Changing a minibinder for a zinc resistance-associated protein

The target is the zinc resistance-associated protein from Halothiobacillus.

Target sequence: MRLKTKWVGGLAGMALSFGMVLPAQAELSASTRAELAPPIVALMPIVLNNEQALGLDAKQKAFFADWVKKMPPRRESVEHHLAELRIELRHVLLDGGTRDQRDHLVQQIGAETAHLVMMRSLCVETLREQLTAEQFKKVVAMYRQGQH

Starting binder: MNALEVFDKADEAFEEIISENPDMSFEEARDEAFERLYNEDPEFREWADKKSPASVRALLYMAQLMVVNQ

Structure prediction before any mutation:
Amino acid sequence: MRLKTKWVGGLAGMALSFGMVLPAQAELSASTRAELAPPIVALMPIVLNNEQALGLDAKQKAFFADWVKKMPPRRESVEHHLAELRIELRHVLLDGGTRDQRDHLVQQIGAETAHLVMMRSLCVETLREQLTAEQFKKVVAMYRQGQH
Amino acid sequence: MNALEVFDKADEAFEEIISENPDMSFEEARDEAFERLYNEDPEFREWADKKSPASVRALLYMAQLMVVNQ
Repeated sequence: MRLKTKWVGGLAGMALSFGMVLPAQAELSASTRAELAPPIVALMPIVLNNEQALGLDAKQKAFFADWVKKMPPRRESVEHHLAELRIELRHVLLDGGTRDQRDHLVQQIGAETAHLVMMRSLCVETLREQLTAEQFKKVVAMYRQGQH
Repeated sequence: MNALEVFDKADEAFEEIISENPDMSFEEARDEAFERLYNEDPEFREWADKKSPASVRALLYMAQLMVVNQ
């Protein structure tokens, strides 16, 4: 990834002092912006789309079917709460609120983000426990192939 | 014990705690759930001891949110 030089270029000094900090979102590469939004890793879709190639047995298939029934609603509850916090913080910042209100919302947003990251970690740990080492290695290889 | 079984136990604990203590704060209920599960369920204790404290807190939080939002 690299920053685009779509600003006029020849700005080495100015770009670092002012031009580079001008609309910073406009200077990020597409791959950098894409990295900020999606989950850090998502292996379950790979497992579900490759059950035969991975050689999943009936017990494994049943476990993953149960997982995809039960776990997305839990993630969505955290995501909904995070979205509400973000909306509320926007209102506090634009319409005025106390410094305590702002600081509390900032802390809650950080905590919810960490919970979502930990949920992704839990999913990977669960896959490592439920798949054989060879199956898990294949999943990781498939993931990496799709990441290029 | 796997994470799905842990969530089932946590959901049950939160349903009980919230029913018995409707005025308990969100944080107090989560601490109570951990104490009940850790002290009363050897399988949960064994599972939790293999995880970081942050992972256990995150799982309990996700169970709590799910139960509260039902």

Every structure, gain, loss and neutral effect here is a computational estimate, not a measurement.

1. Problem: In the binder's fourth helix, Ser55 grazes the target's Met118, and Met66 rests against its Pro73 and Arg74. What is the net effect on binding of changing Ser55 to Gln and Met66 to His? Solution: A large predicted gain. Gln55 hydrogen-bonds to the target's Ser121 and Glu125, while His66 keeps the Arg74 contact. The longer amide plausibly reaches partners that serine cannot, though either change could contribute. This variant becomes the incumbent, the best design so far.

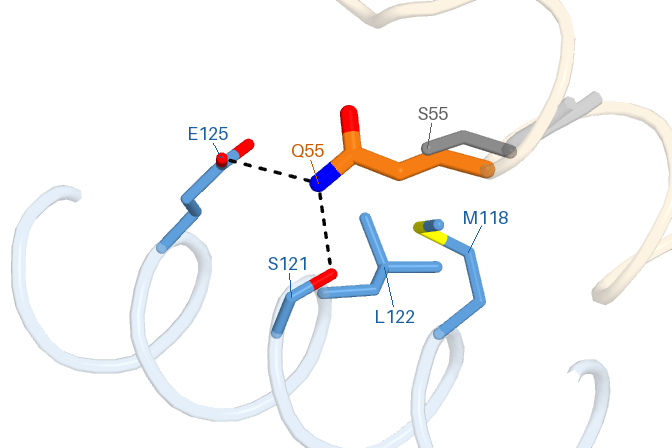
Ser55 to Gln, with the old side chain gray, the new one orange, and the target's Met118, Ser121, Leu122 and Glu125 blue. In every panel, a dashed line is a polar contact in that particular model; a bond that most other predictions lack is treated as absent in the text.

2. Problem: Asp8, in the binder's first helix, forms a salt bridge with the target's Lys70; Ala58, in the fourth, touches the target's His115 and Met119. Is a variant with Asp8 to Gln and Ala58 to Lys a weaker or stronger partner? Solution: Much weaker, the prediction says, and no reliable bound arrangement emerges. Removing a charge pair or crowding lysine against a partly nonpolar surface could be responsible. The incumbent stays.

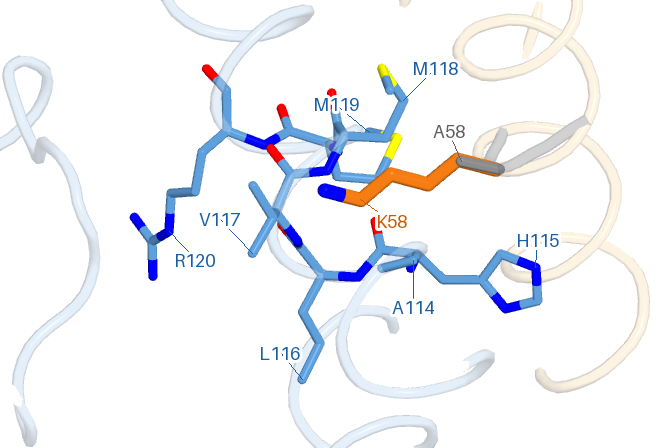
Ala58 to Lys, overlaid on the earlier design's pose, near the target's His115, Met118 and Met119.

3. Problem: The binder's Phe7, in the first helix, lies against the target's Met71, Arg74 and Met119. True or false: with Phe7 to Met, the binder no longer binds as well as the incumbent. Solution: False; it is predicted to bind better. Met7 keeps Met71 and Arg74 but lets go of Met119. The contacts do not explain the gain, although an aliphatic chain may fit more easily than a rigid ring. Met7 carries forward.

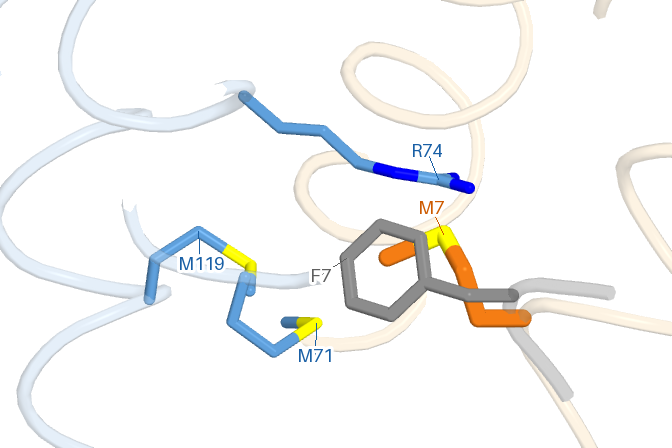
Phe7 to Met, with the target's Met71, Arg74 and Met119.

4. Problem: In the binder's fourth helix, Ala54 sits against the target's Met118, and Ala63 just brushes its Arg74. What is the net effect of Ala54 to Tyr together with Ala63 to Gln? Solution: A large computed loss in binding, with no dependable placement on the target. Both changes add bulk and might obstruct the helix's approach, but neither can be singled out. Both alanines stay.

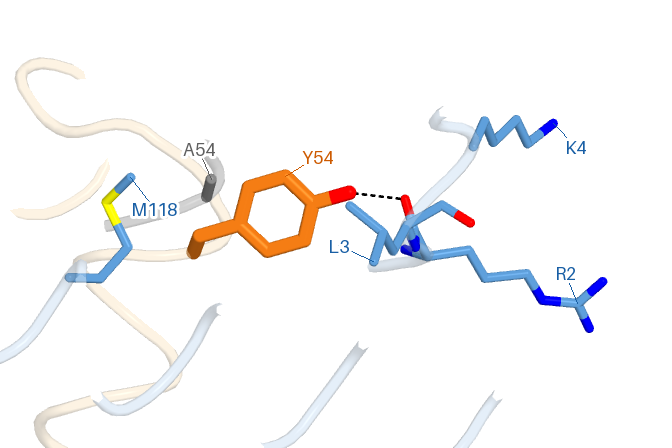
Ala54 to Tyr, with the target's Arg2, Leu3, Lys4 and Met118.

5. Problem: The binder's first-helix Asp11 makes a salt bridge with the target's Arg74, and its Ala58 touches the target's His115 and Met119. Do Asp11 to Ser and Ala58 to Met make a weaker or stronger partner? Solution: Far weaker, as modelled. Ser11 hardly reaches Arg74, and Met58 meets the target's Met118 and Met119. The binder's Lys51 and Leu59 come away from the target's Leu122. The missing charge, the added bulk or both may be responsible, and neither change is kept.

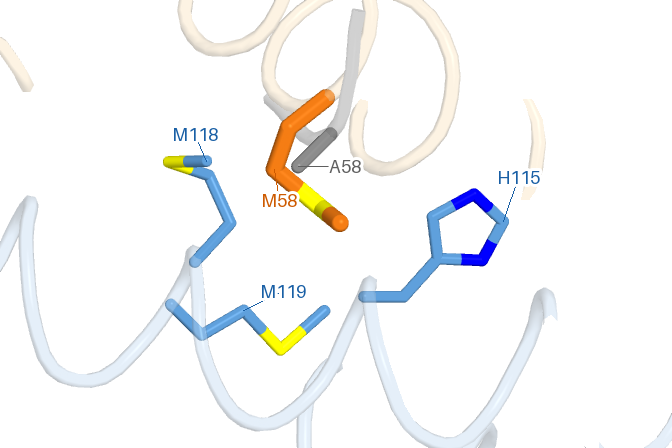
Ala58 to Met, with the target's His115, Met118 and Met119.

6. Problem: Met62, in the binder's fourth helix, nestles among the target's Arg74, Arg75, Val78 and Met119. True or false: with Met62 to Asn, the binder no longer matches the incumbent. Solution: True; it is expected to bind less well. Asn62 hydrogen-bonds to the target's His115 and still touches Met119, but loses the other partners. A short polar group apparently cannot replace methionine's broad nonpolar contact, so Met62 remains.

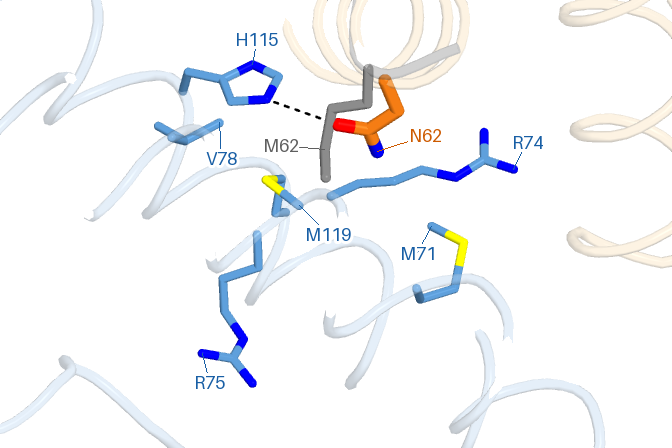
Met62 to Asn, with the target's Arg74, Arg75, Val78, His115 and Met119.

7. Problem: The binder's Asp11 pairs with the positive charge of the target's Arg74. What is the net effect on binding of Asp11 to Glu? Solution: Essentially none is predicted. Glu11 preserves the salt bridge, and the binder's Tyr61 and His66 gain hydrogen bonds to the target's His81 and Arg74, respectively, without evident benefit. Arginine's flexible chain can probably accommodate either acid. The incumbent keeps Asp11.

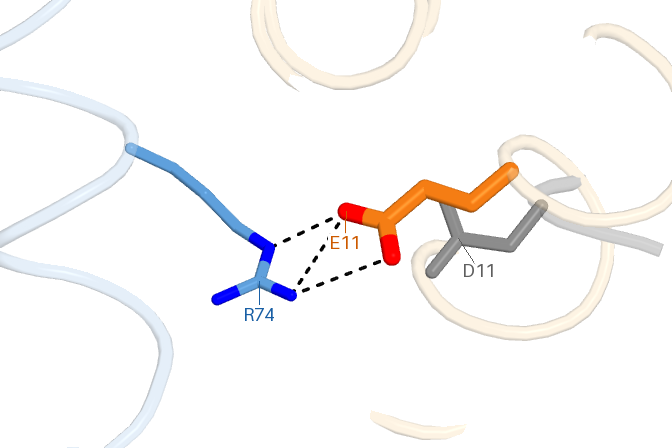
Asp11 to Glu, with the target's Arg74.

8. Problem: The binder's Ala54 rests on the target's Met118. Is the Ala54 to Leu variant a weaker or stronger partner? Solution: Apparently neither, by prediction. Leu54 touches the same methionine and finds no new partner. There seems to be room for a larger aliphatic group but little to gain from it, and Ala54 stays.

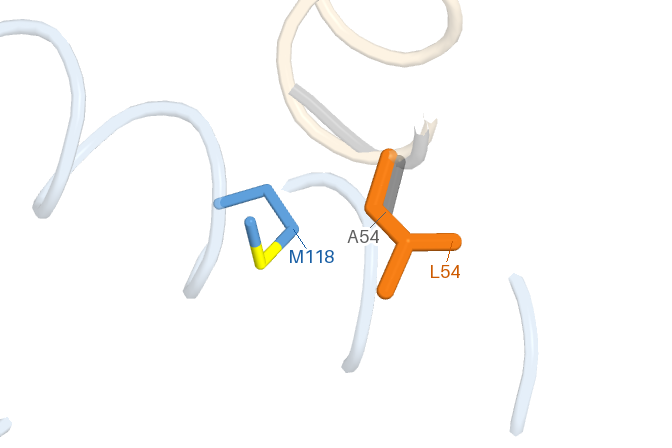
Ala54 to Leu, with the target's Met118.

9. Problem: The binder's Gln55 hydrogen-bonds to the target's Ser121 and Glu125 and touches its Leu122; the binder's His66 leans on the target's Arg74. True or false: with Gln55 to Tyr and His66 to Trp, binding falls below the incumbent's. Solution: True, and the predicted drop is large. Tyr55 covers the target's Met118, Ser121, Leu122 and Glu125 without the hydrogen bonds, while Trp66 touches its Pro73 and Arg74. The lost polar pairing is a plausible cause, but either ring may also fit poorly. Both are dropped.

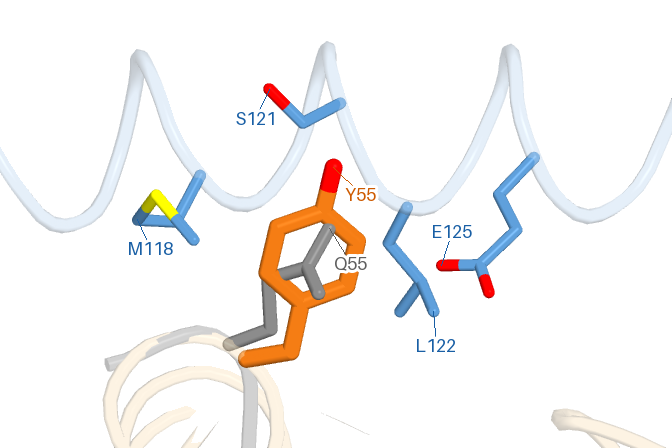
Gln55 to Tyr, with the target's Met118, Ser121, Leu122 and Glu125.

10. Problem: Ala3, at the start of the binder's first helix, only skims the target's Trp67 and Thr126. What is the net effect of Ala3 to Leu? Solution: A net gain in predicted binding. Leu3 settles against Trp67, whose broad ring likely suits a larger nonpolar neighbor. The binder's Met62 also gains contact with the target's Met71 and a backbone hydrogen bond to its Arg74, while the binder's Ala58 and Leu59 loosen their contacts. This variant is the new incumbent.

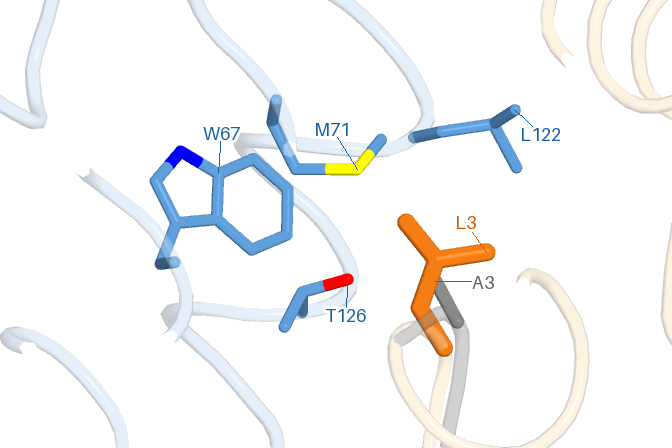
Ala3 to Leu, with the target's Trp67, Met71, Leu122 and Thr126.

11. Problem: The binder's Ala58 now makes only glancing contact with the target's His115, Met118 and Met119. Does Ala58 to Met, on its own, give a weaker or stronger partner? Solution: Weaker, it appears from the model. Met58 presses against these residues and the target's Leu122, but the binder's Lys51 loses Leu122, and its Tyr61 loses packing with the target's Val78 and Glu112. The long side chain may displace useful neighbors. Ala58 is retained.

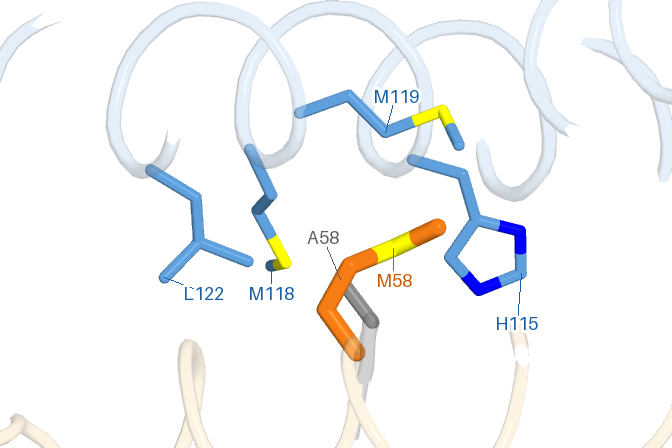
Ala58 to Met, with the target's His115, Met118, Met119 and Leu122.

12. Problem: The binder's Met7 lies against the target's Met71 and Arg74. True or false: with Met7 to Leu, the binder no longer binds as well. Solution: False; it is predicted to bind about as well. Leu7 keeps Arg74 and gives up Met71, suggesting that a medium-sized aliphatic chain suffices here. Met7 stays in the incumbent.

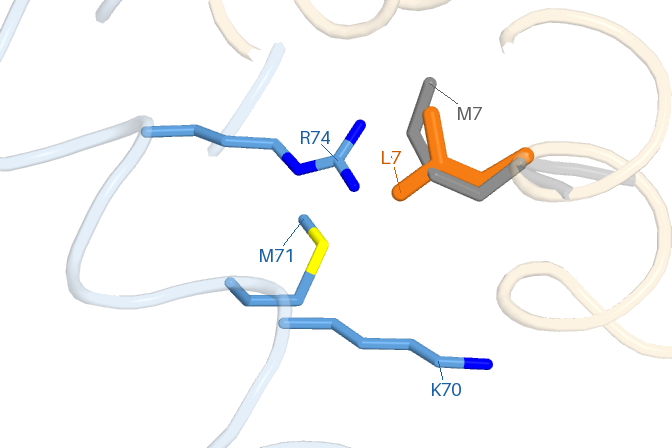
Met7 to Leu, with the target's Lys70, Met71 and Arg74.

13. Problem: Trp47, in the binder's third helix, contacts the target's Leu122. What is the net effect of Trp47 to Asn? Solution: A net loss in computed binding. Asn47 has no lasting contact with the target, and the binder's Lys51 loses its salt bridges to the target's Glu125 and Glu129. Tryptophan may both cover the leucine and support the loop carrying Lys51, so it stays.

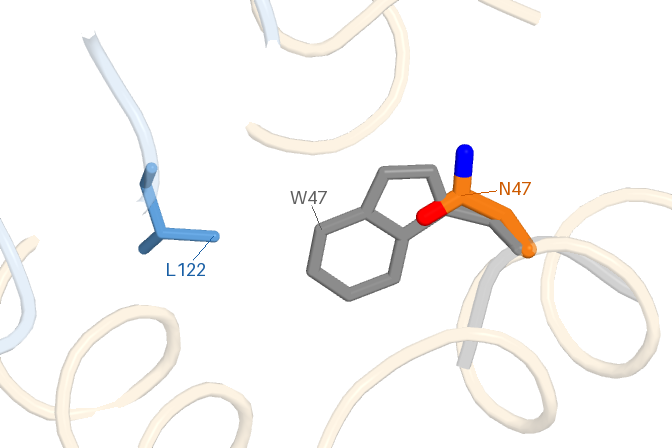
Trp47 to Asn, with the target's Leu122.

14. Problem: Tyrosine offers a different aromatic ring where the binder's Trp47 meets the target's Leu122. Is the Trp47 to Tyr variant a weaker or stronger partner? Solution: Weaker, according to the prediction. Tyr47 scarcely reaches Leu122, and the binder's Met62 loses its backbone hydrogen bond to the target's Arg74. Tryptophan's size and shape seem to matter beyond being aromatic. The incumbent is unchanged.

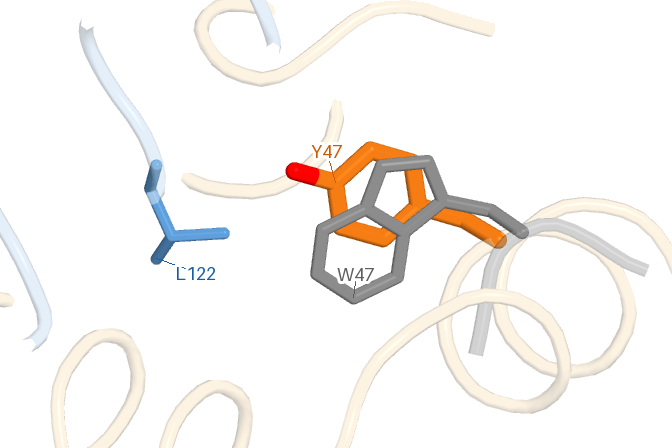
Trp47 to Tyr, with the target's Leu122.

15. Problem: The binder's Gln55 hydrogen-bonds to the target's Ser121 and Glu125 while touching its Leu122. True or false: with Gln55 to Asn, the binder no longer binds as well as the incumbent. Solution: True; it is predicted to bind far less well. Asn55 keeps Glu125 and Leu122 but loses the bond to Ser121, and the binder's Lys51 slips off Leu122. The amide is the same but the chain is one carbon shorter, so reach is probably decisive. Gln55 remains.

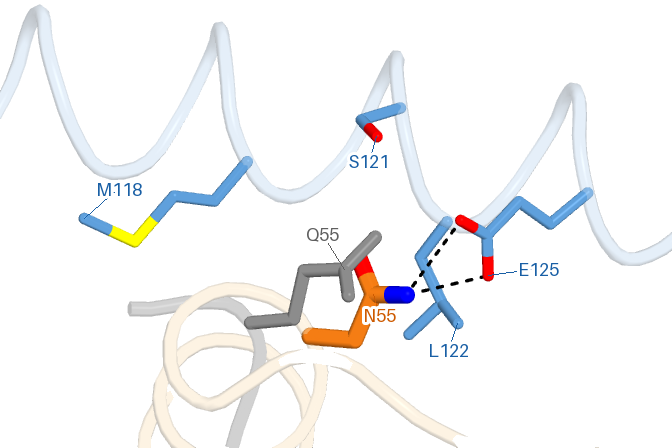
Gln55 to Asn, with the target's Met118, Ser121, Leu122 and Glu125.

16. Problem: The binder's Ala58 lightly touches the target's His115, Met118 and Met119. What is the net effect of Ala58 to Val? Solution: No net effect on modelled binding. Val58 makes fuller contact with those residues, while the binder's Tyr61 loses the target's Val78. Compact valine seems to fit where longer methionine does not, but brings no advantage, so alanine stays.

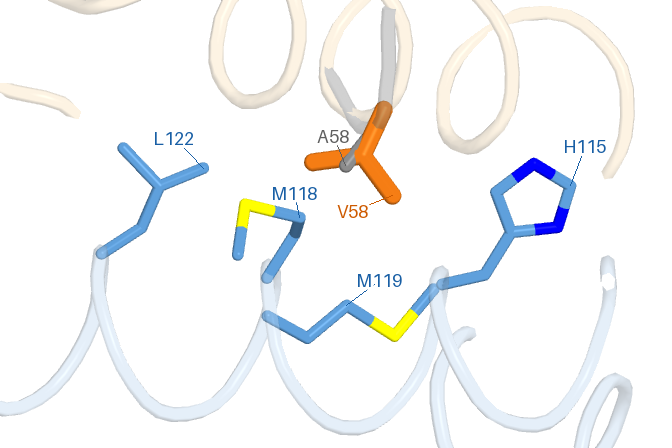
Ala58 to Val, with the target's His115, Met118, Met119 and Leu122.

17. Problem: From a binder loop, Lys51 lies along the target's Leu122 and forms salt bridges with its Glu125 and Glu129. Is the Lys51 to Arg variant a weaker or stronger partner? Solution: The prediction is weaker. Arg51 retains all these interactions, so local contacts do not explain the loss. Farther away, the binder's Met62 loses the target's Met71 and its backbone bond to the target's Arg74, perhaps because the bulkier charged group shifts the binder. Lys51 is kept.

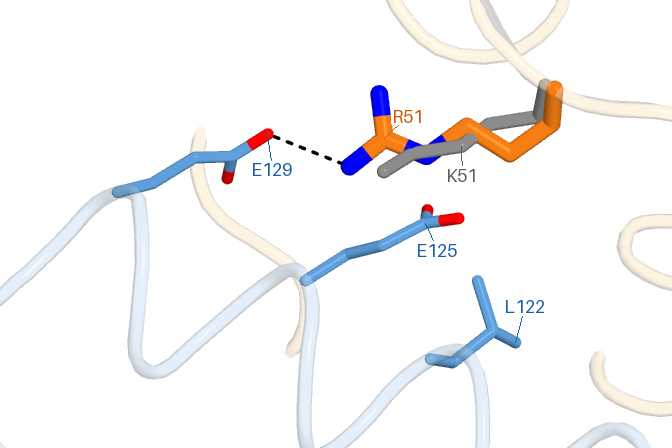
Lys51 to Arg, with the target's Leu122, Glu125 and Glu129.

18. Problem: His66, toward the end of the binder's fourth helix, rests against the target's Arg74. True or false: with His66 to Tyr, the binder falls short of the incumbent. Solution: True; its expected binding is lower. Tyr66 touches the same arginine, and the contacts offer no explanation, though a larger ring may fit awkwardly. His66 stays.

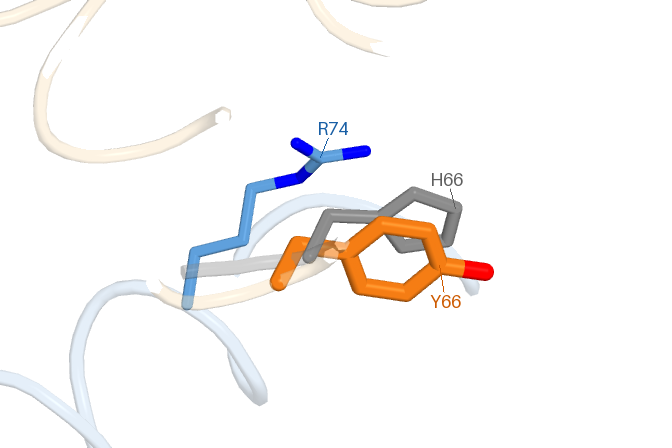
His66 to Tyr, with the target's Arg74.

19. Problem: The binder's Met7 and His66 both touch the target's Arg74, and Met7 also reaches its Met71. What is the net effect of Met7 to Leu with His66 to Arg? Solution: No appreciable effect is predicted. Leu7 again keeps only Arg74, and Arg66 lies against that residue despite their like charges. Since Leu7 alone is neutral, Arg66 appears tolerated, perhaps because its flexible chain can ease the repulsion. The incumbent stands.

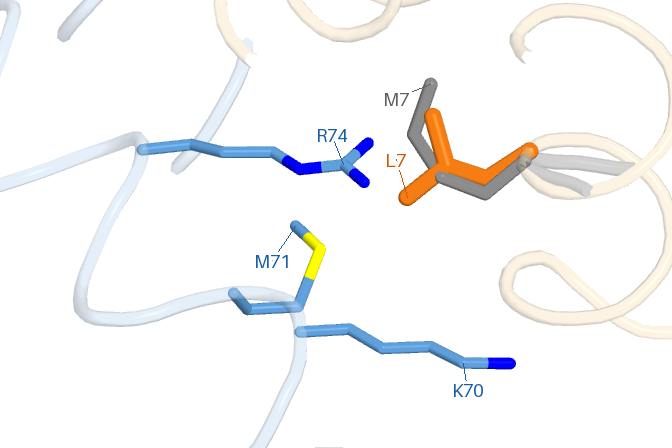
Met7 to Leu, with the target's Lys70, Met71 and Arg74.

The best design overall is variant 10, which carries Ala3 to Leu, Phe7 to Met, Ser55 to Gln and Met66 to His. It has a confidently modelled interface and is predicted to bind far better than the starting binder.

Final binder: MNLLEVMDKADEAFEEIISENPDMSFEEARDEAFERLYNEDPEFREWADKKSPAQVRALLYMAQLHVVNQ

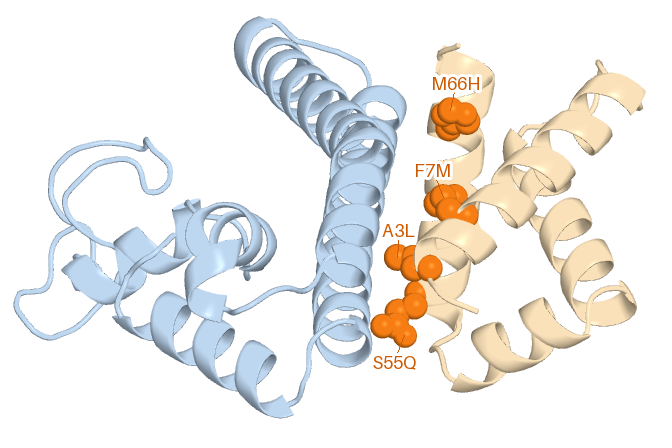
The final complex, with the target pale blue, the binder pale orange, and side chains that differ from the start shown as orange spheres.

What does this target want from a binder? Around the target's Trp67, Met71 and Arg74, the predictions favor aliphatic side chains: leucine at binder position 3, methionine or leucine at 7, and methionine at 62, which also reaches the target's Met119. Around the target's Ser121, Leu122, Glu125 and Glu129, they favor tryptophan at 47, lysine at 51 and, especially, glutamine at 55.

Acids at binder positions 8 and 11 complement the target's Lys70 and Arg74, although neither charge is removed on its own; aspartate or glutamate serves at 11. The binder's Leu4 and Tyr61 also make broad contacts but go untested. Position 54 accepts alanine or leucine, 58 alanine or valine, and 66 histidine or apparently arginine.

The predictions argue against a long side chain at binder position 58, tyrosine at 66, a short polar residue at 62, and smaller replacements for Trp47. Even the conservative changes Gln55 to Asn and Lys51 to Arg lower predicted binding, so reach and shape appear to matter as much as chemical class.